Designing a minibinder for the Pseudomonas needle subunit SctF

The surface this binder covers is a broad stretch of helices, where aromatic and aliphatic side chains lie among small residues and scattered charges. It belongs to SctF, the subunit of the Pseudomonas type III secretion needle filament. The structures and binding effects described here may be plausible, but all are computed, not measured.

Target sequence: MADIGIPIEFPDDFLGRQADAFEKGAEKLKEALDEALEKLKDDASDPALLAAYQTAFSSYTVFRNAQTNTIKGFKDIDMAIIQAAR

Starting binder, 84 residues: SEEALREVIRKSKGLMRSLEAIARHLNGPSRRRASRLRRKALRDIKKMEDPRDIHKIMRRFVRRFSRTLMSDDNIERIAIIIIQ

Predicted complex (target, then binder):
Amino acid sequence: MADIGIPIEFPDDFLGRQADAFEKGAEKLKEALDEALEKLKDDASDPALLAAYQTAFSSYTVFRNAQTNTIKGFKDIDMAIIQAAR
Amino acid sequence: SEEALREVIRKSKGLMRSLEAIARHLNGPSRRRASRLRRKALRDIKKMEDPRDIHKIMRRFVRRFSRTLMSDDNIERIAIIIIQ
């Protein structure tokens, strides 16, 4: 199971599988982001390298938001269902 | 209770809307698939009789949406844009 940097609070196999899948995708994007940053450090005045880095950062952030929204959103739905059953 | 059911439906719609906003970063076929998945889930929620069915509906939606978003093609496209 890939480490997502934040502990999985639900032991539900479904949430764990989704968190692992998101983390694997995020690791690939993080590697690409790190590579873009290293290229930019080597030539910080190149506008193409700056644009590539900004795009990488935006894409990574969007993907992390999807990860967070999915986990938190499903957790909130689960809690609402539990409260409705009371 | 009706209030509790409305809250579950509201949170479910919110999650779908949040994820669909991210789908705008997908290619055309993947965006269309994400849109179809959302419409199907909304129809199922509208017709459900038991609030517990929404858990099943949303698990199916999340699983299929996640596969679309995290397909090797979509992840690779984003990474290629970054590197090139």

The starting design has no reliably predicted position on the target. Each candidate is made by changing the best binder so far, the incumbent.

The first candidate is K11->L/H25->L/H55->K/S66->I, and the prediction, in summary, is an improvement. A defined complex appears. On binder helix 1, L11 lies against target D76 and I77, while L25 grazes target S59 and V62. On helix 3, K55 forms a salt bridge with target D78 and leans on I81, and I66 meets target Q18 and F22. Added hydrophobic surface and a matched charge probably help, though no change can be credited alone. All four carry forward.

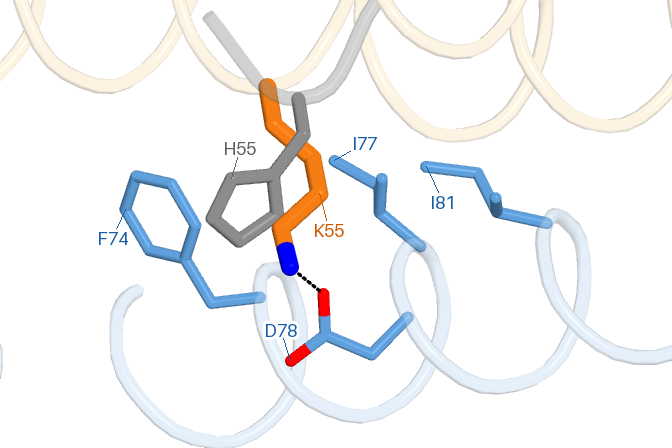
Binder H55->K near target F74, I77, D78 and I81, with the old side chain gray, the new one orange and the target residues blue. In every panel, a dashed line is a polar contact in that particular model; some don't hold up in repeat predictions, and the text doesn't count them.

The mutant L15->I/I78->L is classified as affinity-enhancing in the prediction. On helix 1, L15 touches only target T70, whereas I15 also reaches G73 and F74, suggesting that its shape better suits the shallow surface beside a glycine. On helix 4, position 78 loosens against target L29. Binder S18 gains a hydrogen bond to target N69 and binder L19 picks up target F22, although some packing near the target's C terminus goes. Both changes are kept.

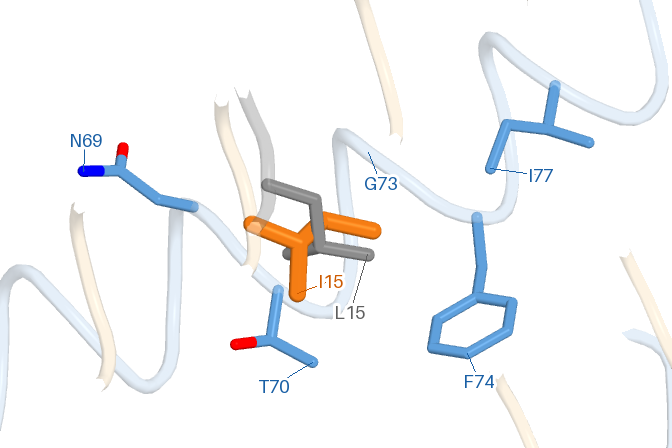
Binder L15->I beside target T70, G73 and F74.

With S18->L/I82->F in place, the target is predicted to be engaged far worse than by the incumbent. On helix 1, leucine still touches target A66 and N69 but cannot make serine's hydrogen bond. On helix 4, position 82 shifts from target T55 and A56 to T55 and S59. Binder R59 also loses a salt bridge to target D12. Either site may dislike the added bulk.

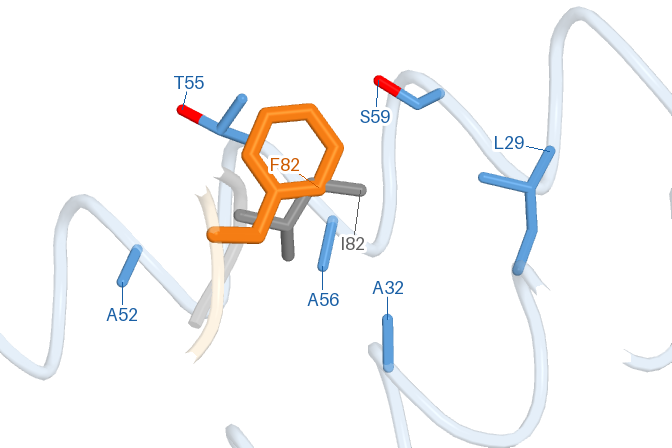
Binder I82->F near target T55, A56 and S59.

For predicted binding, L19->R/L78->Y is very harmful. The binder can no longer be placed with confidence. In the incumbent, L19 on helix 1 rests on target F22, and L78 brushes target L29. A charge in the first hydrophobic contact, or a large ring in the second, could be responsible.

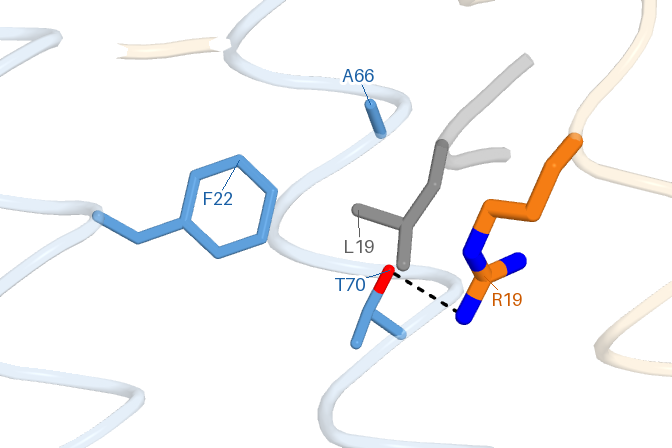
Binder L19->R with target F22, A66 and T70.

The model's output for D73->E is improved binding to the target. Neither side chain at this helix 4 position has a steady target contact, so any explanation is indirect. Binder M70 moves from target A21 to F22 and F63, binder I66 gains target A21, and binder L69 leaves target F63. Glutamate generally suits helices better than aspartate and may adjust how this region sits. E73 joins the incumbent.

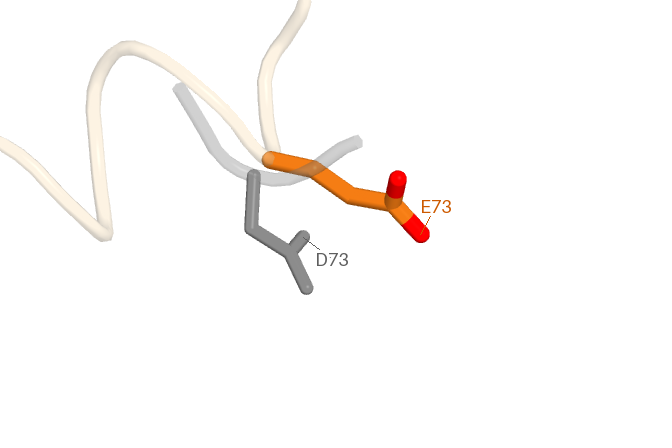
Binder D73->E, with no target residue close enough to draw.

In summary, S18->D/E76->D/A79->I/I82->V is a large predicted setback. D18 loses the hydrogen bond to target N69. On helix 4, E76's salt bridge with target K28 dwindles to a glancing contact, plausibly because aspartate is shorter. I79 stays on target K28, and V82 adds target A32 and A36 to its contact with A56, but that packing apparently does not compensate.

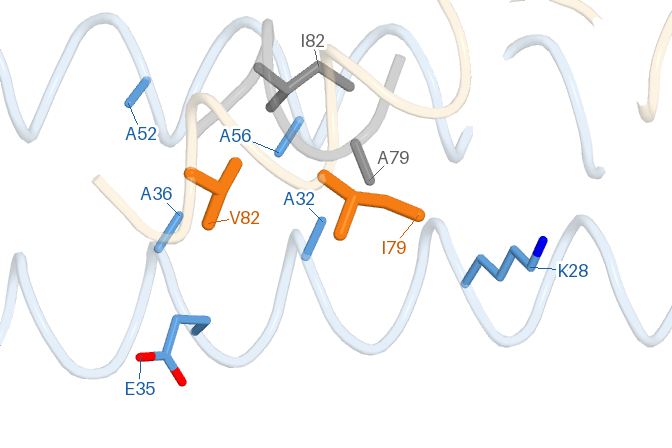
Binder I82->V/A79->I near target K28, A32, A36 and A56, with the old binder laid onto the new pose.

The candidate S18->A/R59->L/M70->Y/I82->V is classed as strongly affinity-reducing by the model. On helix 3, L59 adds target F10 and F74 to the existing F14 contact, while Y70 trades target F22 and F63 for hydrogen bonds to the backbone of target A21 and G25. V82 adds target A32, and A18 cannot bond to target N69. The lost interactions may matter more than the new ones, but their effects cannot be separated.

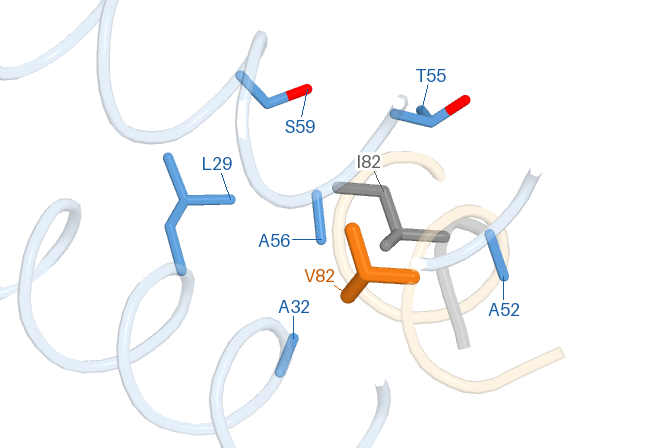
Binder I82->V among target L29, A32 and A56.

With E7->K/R59->E in place, modelled engagement is far worse than the incumbent's. K7 on helix 1 settles more firmly on target A80, and E59 stays on target F14, so the local contacts explain little. Elsewhere, binder S18 leaves target A66, binder I75 leaves target F63, and binder E76 loses its bridge to target K28, suggesting a wider shift.

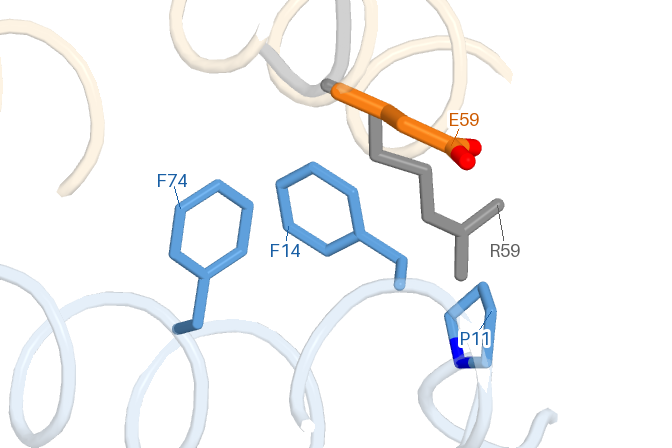
Binder R59->E near target P11, F14 and F74.

For binding to the target, V8->A/S18->K/A21->Q/I22->D is predicted to be very harmful. All four sit on helix 1, where positions 8 and 21 give up light contacts. D22 loses isoleucine's packing on target F63 and hydrogen-bonds to target N69, which K18 now merely touches. Binder I15 also leaves target T70 and F74. Two new charges probably suit this largely nonpolar stretch poorly.

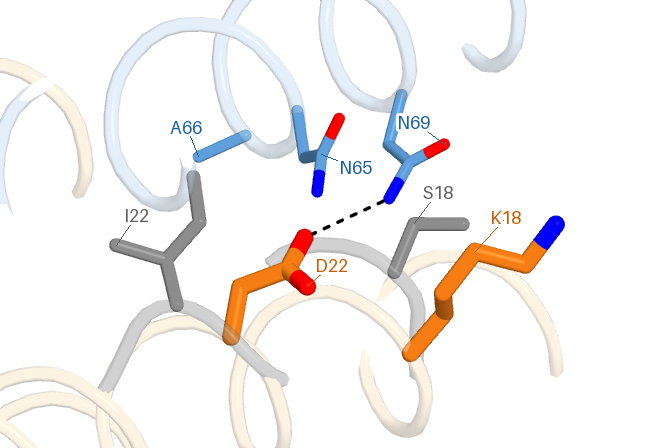
Binder I22->D/S18->K near target N65, A66 and N69, with the old binder laid onto the new pose.

For S1->E/R59->K/V62->I/A79->L, the model reports severely impaired binding. Position 1, in a loop, still has no steady contact. On helix 3, K59 adds target F74 and I62 keeps valine's partners, while on helix 4 position 79 moves from target K28 to L29. Binder M58, I66 and M70 lose target F74, A21 and F22, respectively. The larger side chains may disturb a close fit, though the contacts hardly explain so large a drop.

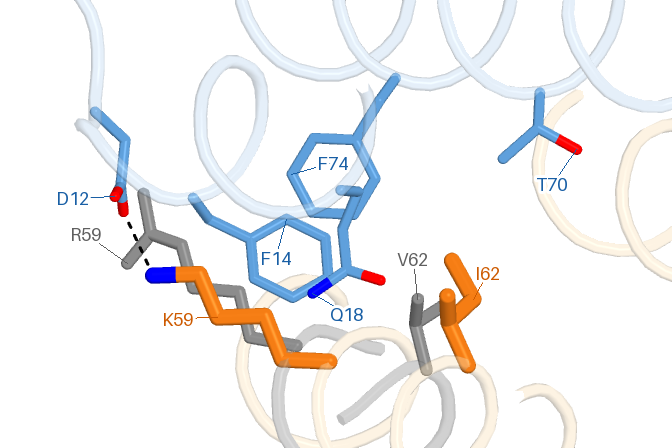
Binder V62->I/R59->K near target F14, Q18, T70 and F74.

The summary for R24->P/R59->E/I75->F/I82->E is a predicted setback. E82 gives up target A56 and only skims E35, a like charge. On helix 4, F75 exchanges target K28 for L29 while keeping G25 and F63, and E59 on helix 3 adds target F74. Position 24 has no steady contact either way, but proline could distort helix 1, which would fit its neighbor L25 losing target V62.

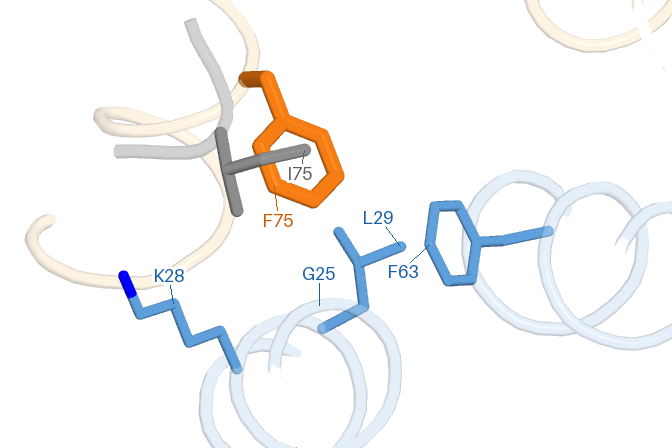
Binder I75->F among target G25, K28, L29 and F63.

The mutant R63->E is classified as affinity-reducing in the prediction. This helix 3 position goes from grazing target F14 to packing against it and forming a salt bridge with target R17. However, binder L25 loses target V62, binder I66 loses target A21, and binder E76 loses its bridge to target K28. Since the change stands alone, it suggests that an attractive local pairing can cost more across the interface than it earns.

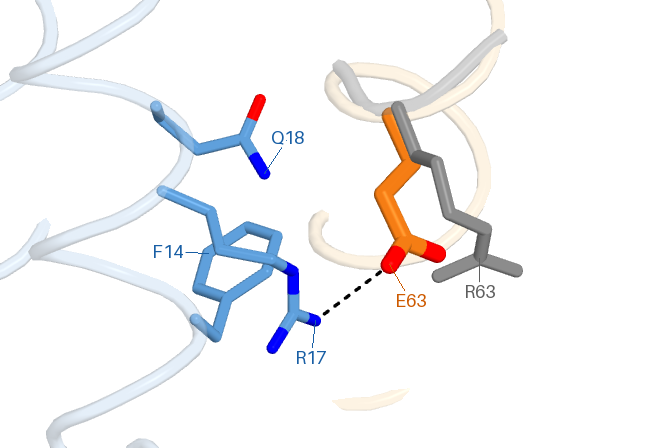
Binder R63->E beside target F14, R17 and Q18.

With A4->S/A21->G/A79->G/I82->A in place, the target is expected to be engaged far worse than by the incumbent. On helix 1, S4 sits more firmly on target A84 and G21 still brushes target V62. G79 retains only faint contact with target K28 and A32, while A82 stays on target A56. Smaller side chains offer less packing surface, and the glycines may destabilize their helices.

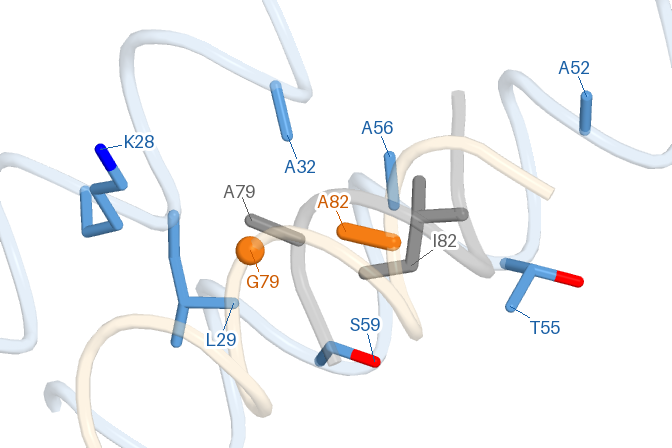
Binder I82->A/A79->G near target K28, A32 and A56.

For computed binding, L11->R/I54->V/R59->E/I75->F is harmful. R11 keeps leucine's partners and adds a salt bridge to target D76, but also approaches positively charged target K72, which may offset the gain. On helix 3, V54 loses light contact with target I77 and I81. E59 again adds target F74, F75 again swaps target K28 for L29, and binder M70 leaves target F22.

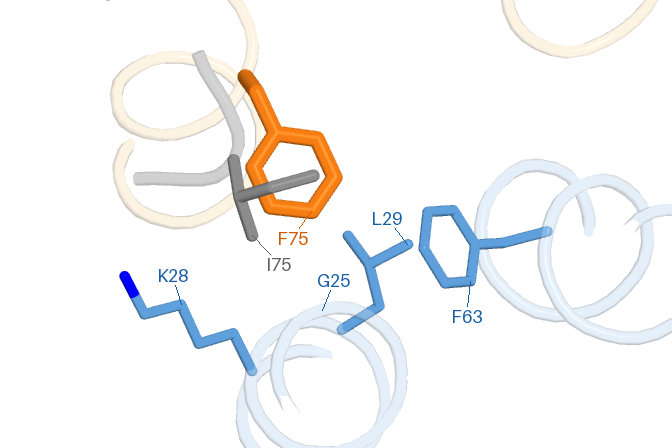
Binder I75->F with target G25, K28, L29 and F63.

The model's output for I22->L/V62->S is impaired binding. L22 keeps target F63 and A66 and adds the target's V62. The binder's own V62 contacts target F14, Q18, T70 and F74; serine hydrogen-bonds to Q18 but loses T70. A hydroxyl between two aromatic rings is plausibly a poor substitute for valine. Binder S18 also loses its hydrogen bond to target N69.

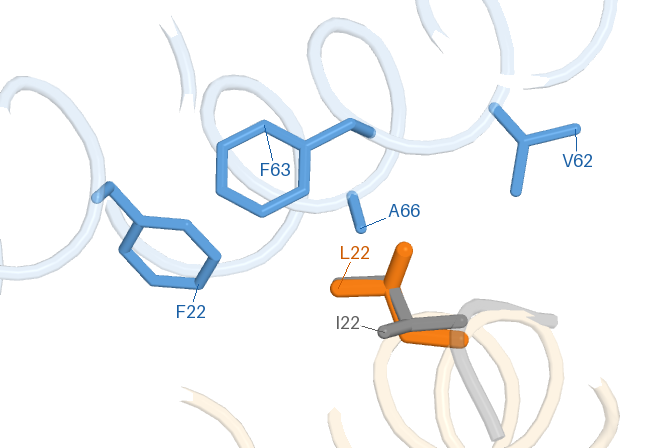
Binder I22->L near target F22, V62, F63 and A66.

In summary, L11->A/S18->F/I54->L/E76->M is a large predicted setback. No dependable pose remains, so there are no new contacts to inspect. The changes shorten the side chain on target I77, replace the serine at target N69 with a bulky ring, and remove the charge paired with target K28. Any of these could contribute.

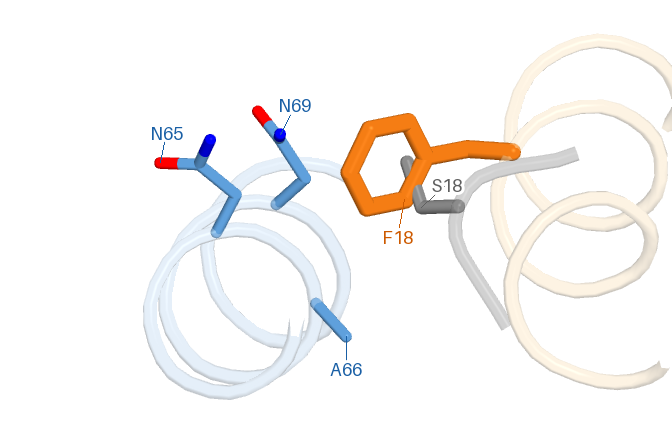
Binder S18->F with target N65, A66 and N69.

The best design overall is the incumbent established by D73->E. It carries K11->L/L15->I/H25->L/H55->K/S66->I/D73->E/I78->L, has a confidently modelled interface, and is predicted to bind far better than the start.

Final sequence: SEEALREVIRLSKGIMRSLEAIARLLNGPSRRRASRLRRKALRDIKKMEDPRDIKKIMRRFVRRFIRTLMSDENIERLAIIIIQ

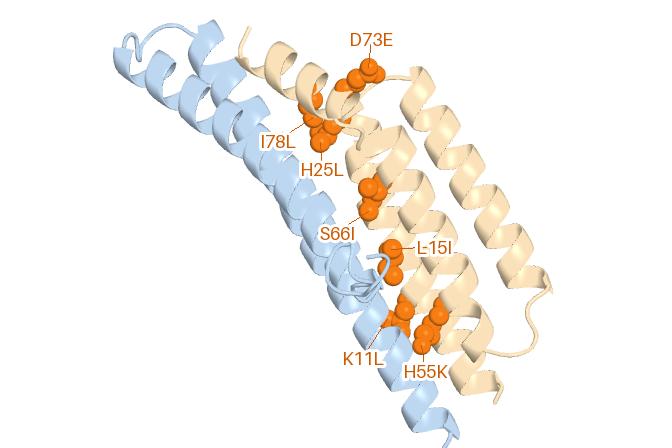
The whole final complex, with the target pale blue, the binder pale orange and side chains that differ from the start as orange spheres.

For this target, the predictions favor aliphatic side chains and methionines spread over three binder helices. On helix 1, L11, I15, L19, I22 and L25 cover the target from S59 to I77, along with F22. On helix 3, M58, V62, I66 and M70 cover target F14, Q18, F22, F63 and F74. On helix 4, I75, L78, A79, I82 and I83 meet the patch around target K28, L29, A32 and A56. The favored polar partners are specific: binder S18 for target N69, binder K55 for target D78, and binder E76 for target K28. Glutamate is also preferred to aspartate at binder position 73, despite making no steady contact.

The predictions disfavor glutamate at binder position 63, even with its new salt bridge. They also disfavor candidates that replace binder S18, R59 or I82, put charged or polar groups into the hydrophobic contacts, add aromatic bulk, or introduce glycine or proline into the helices, although those warnings all come from changes made in combination.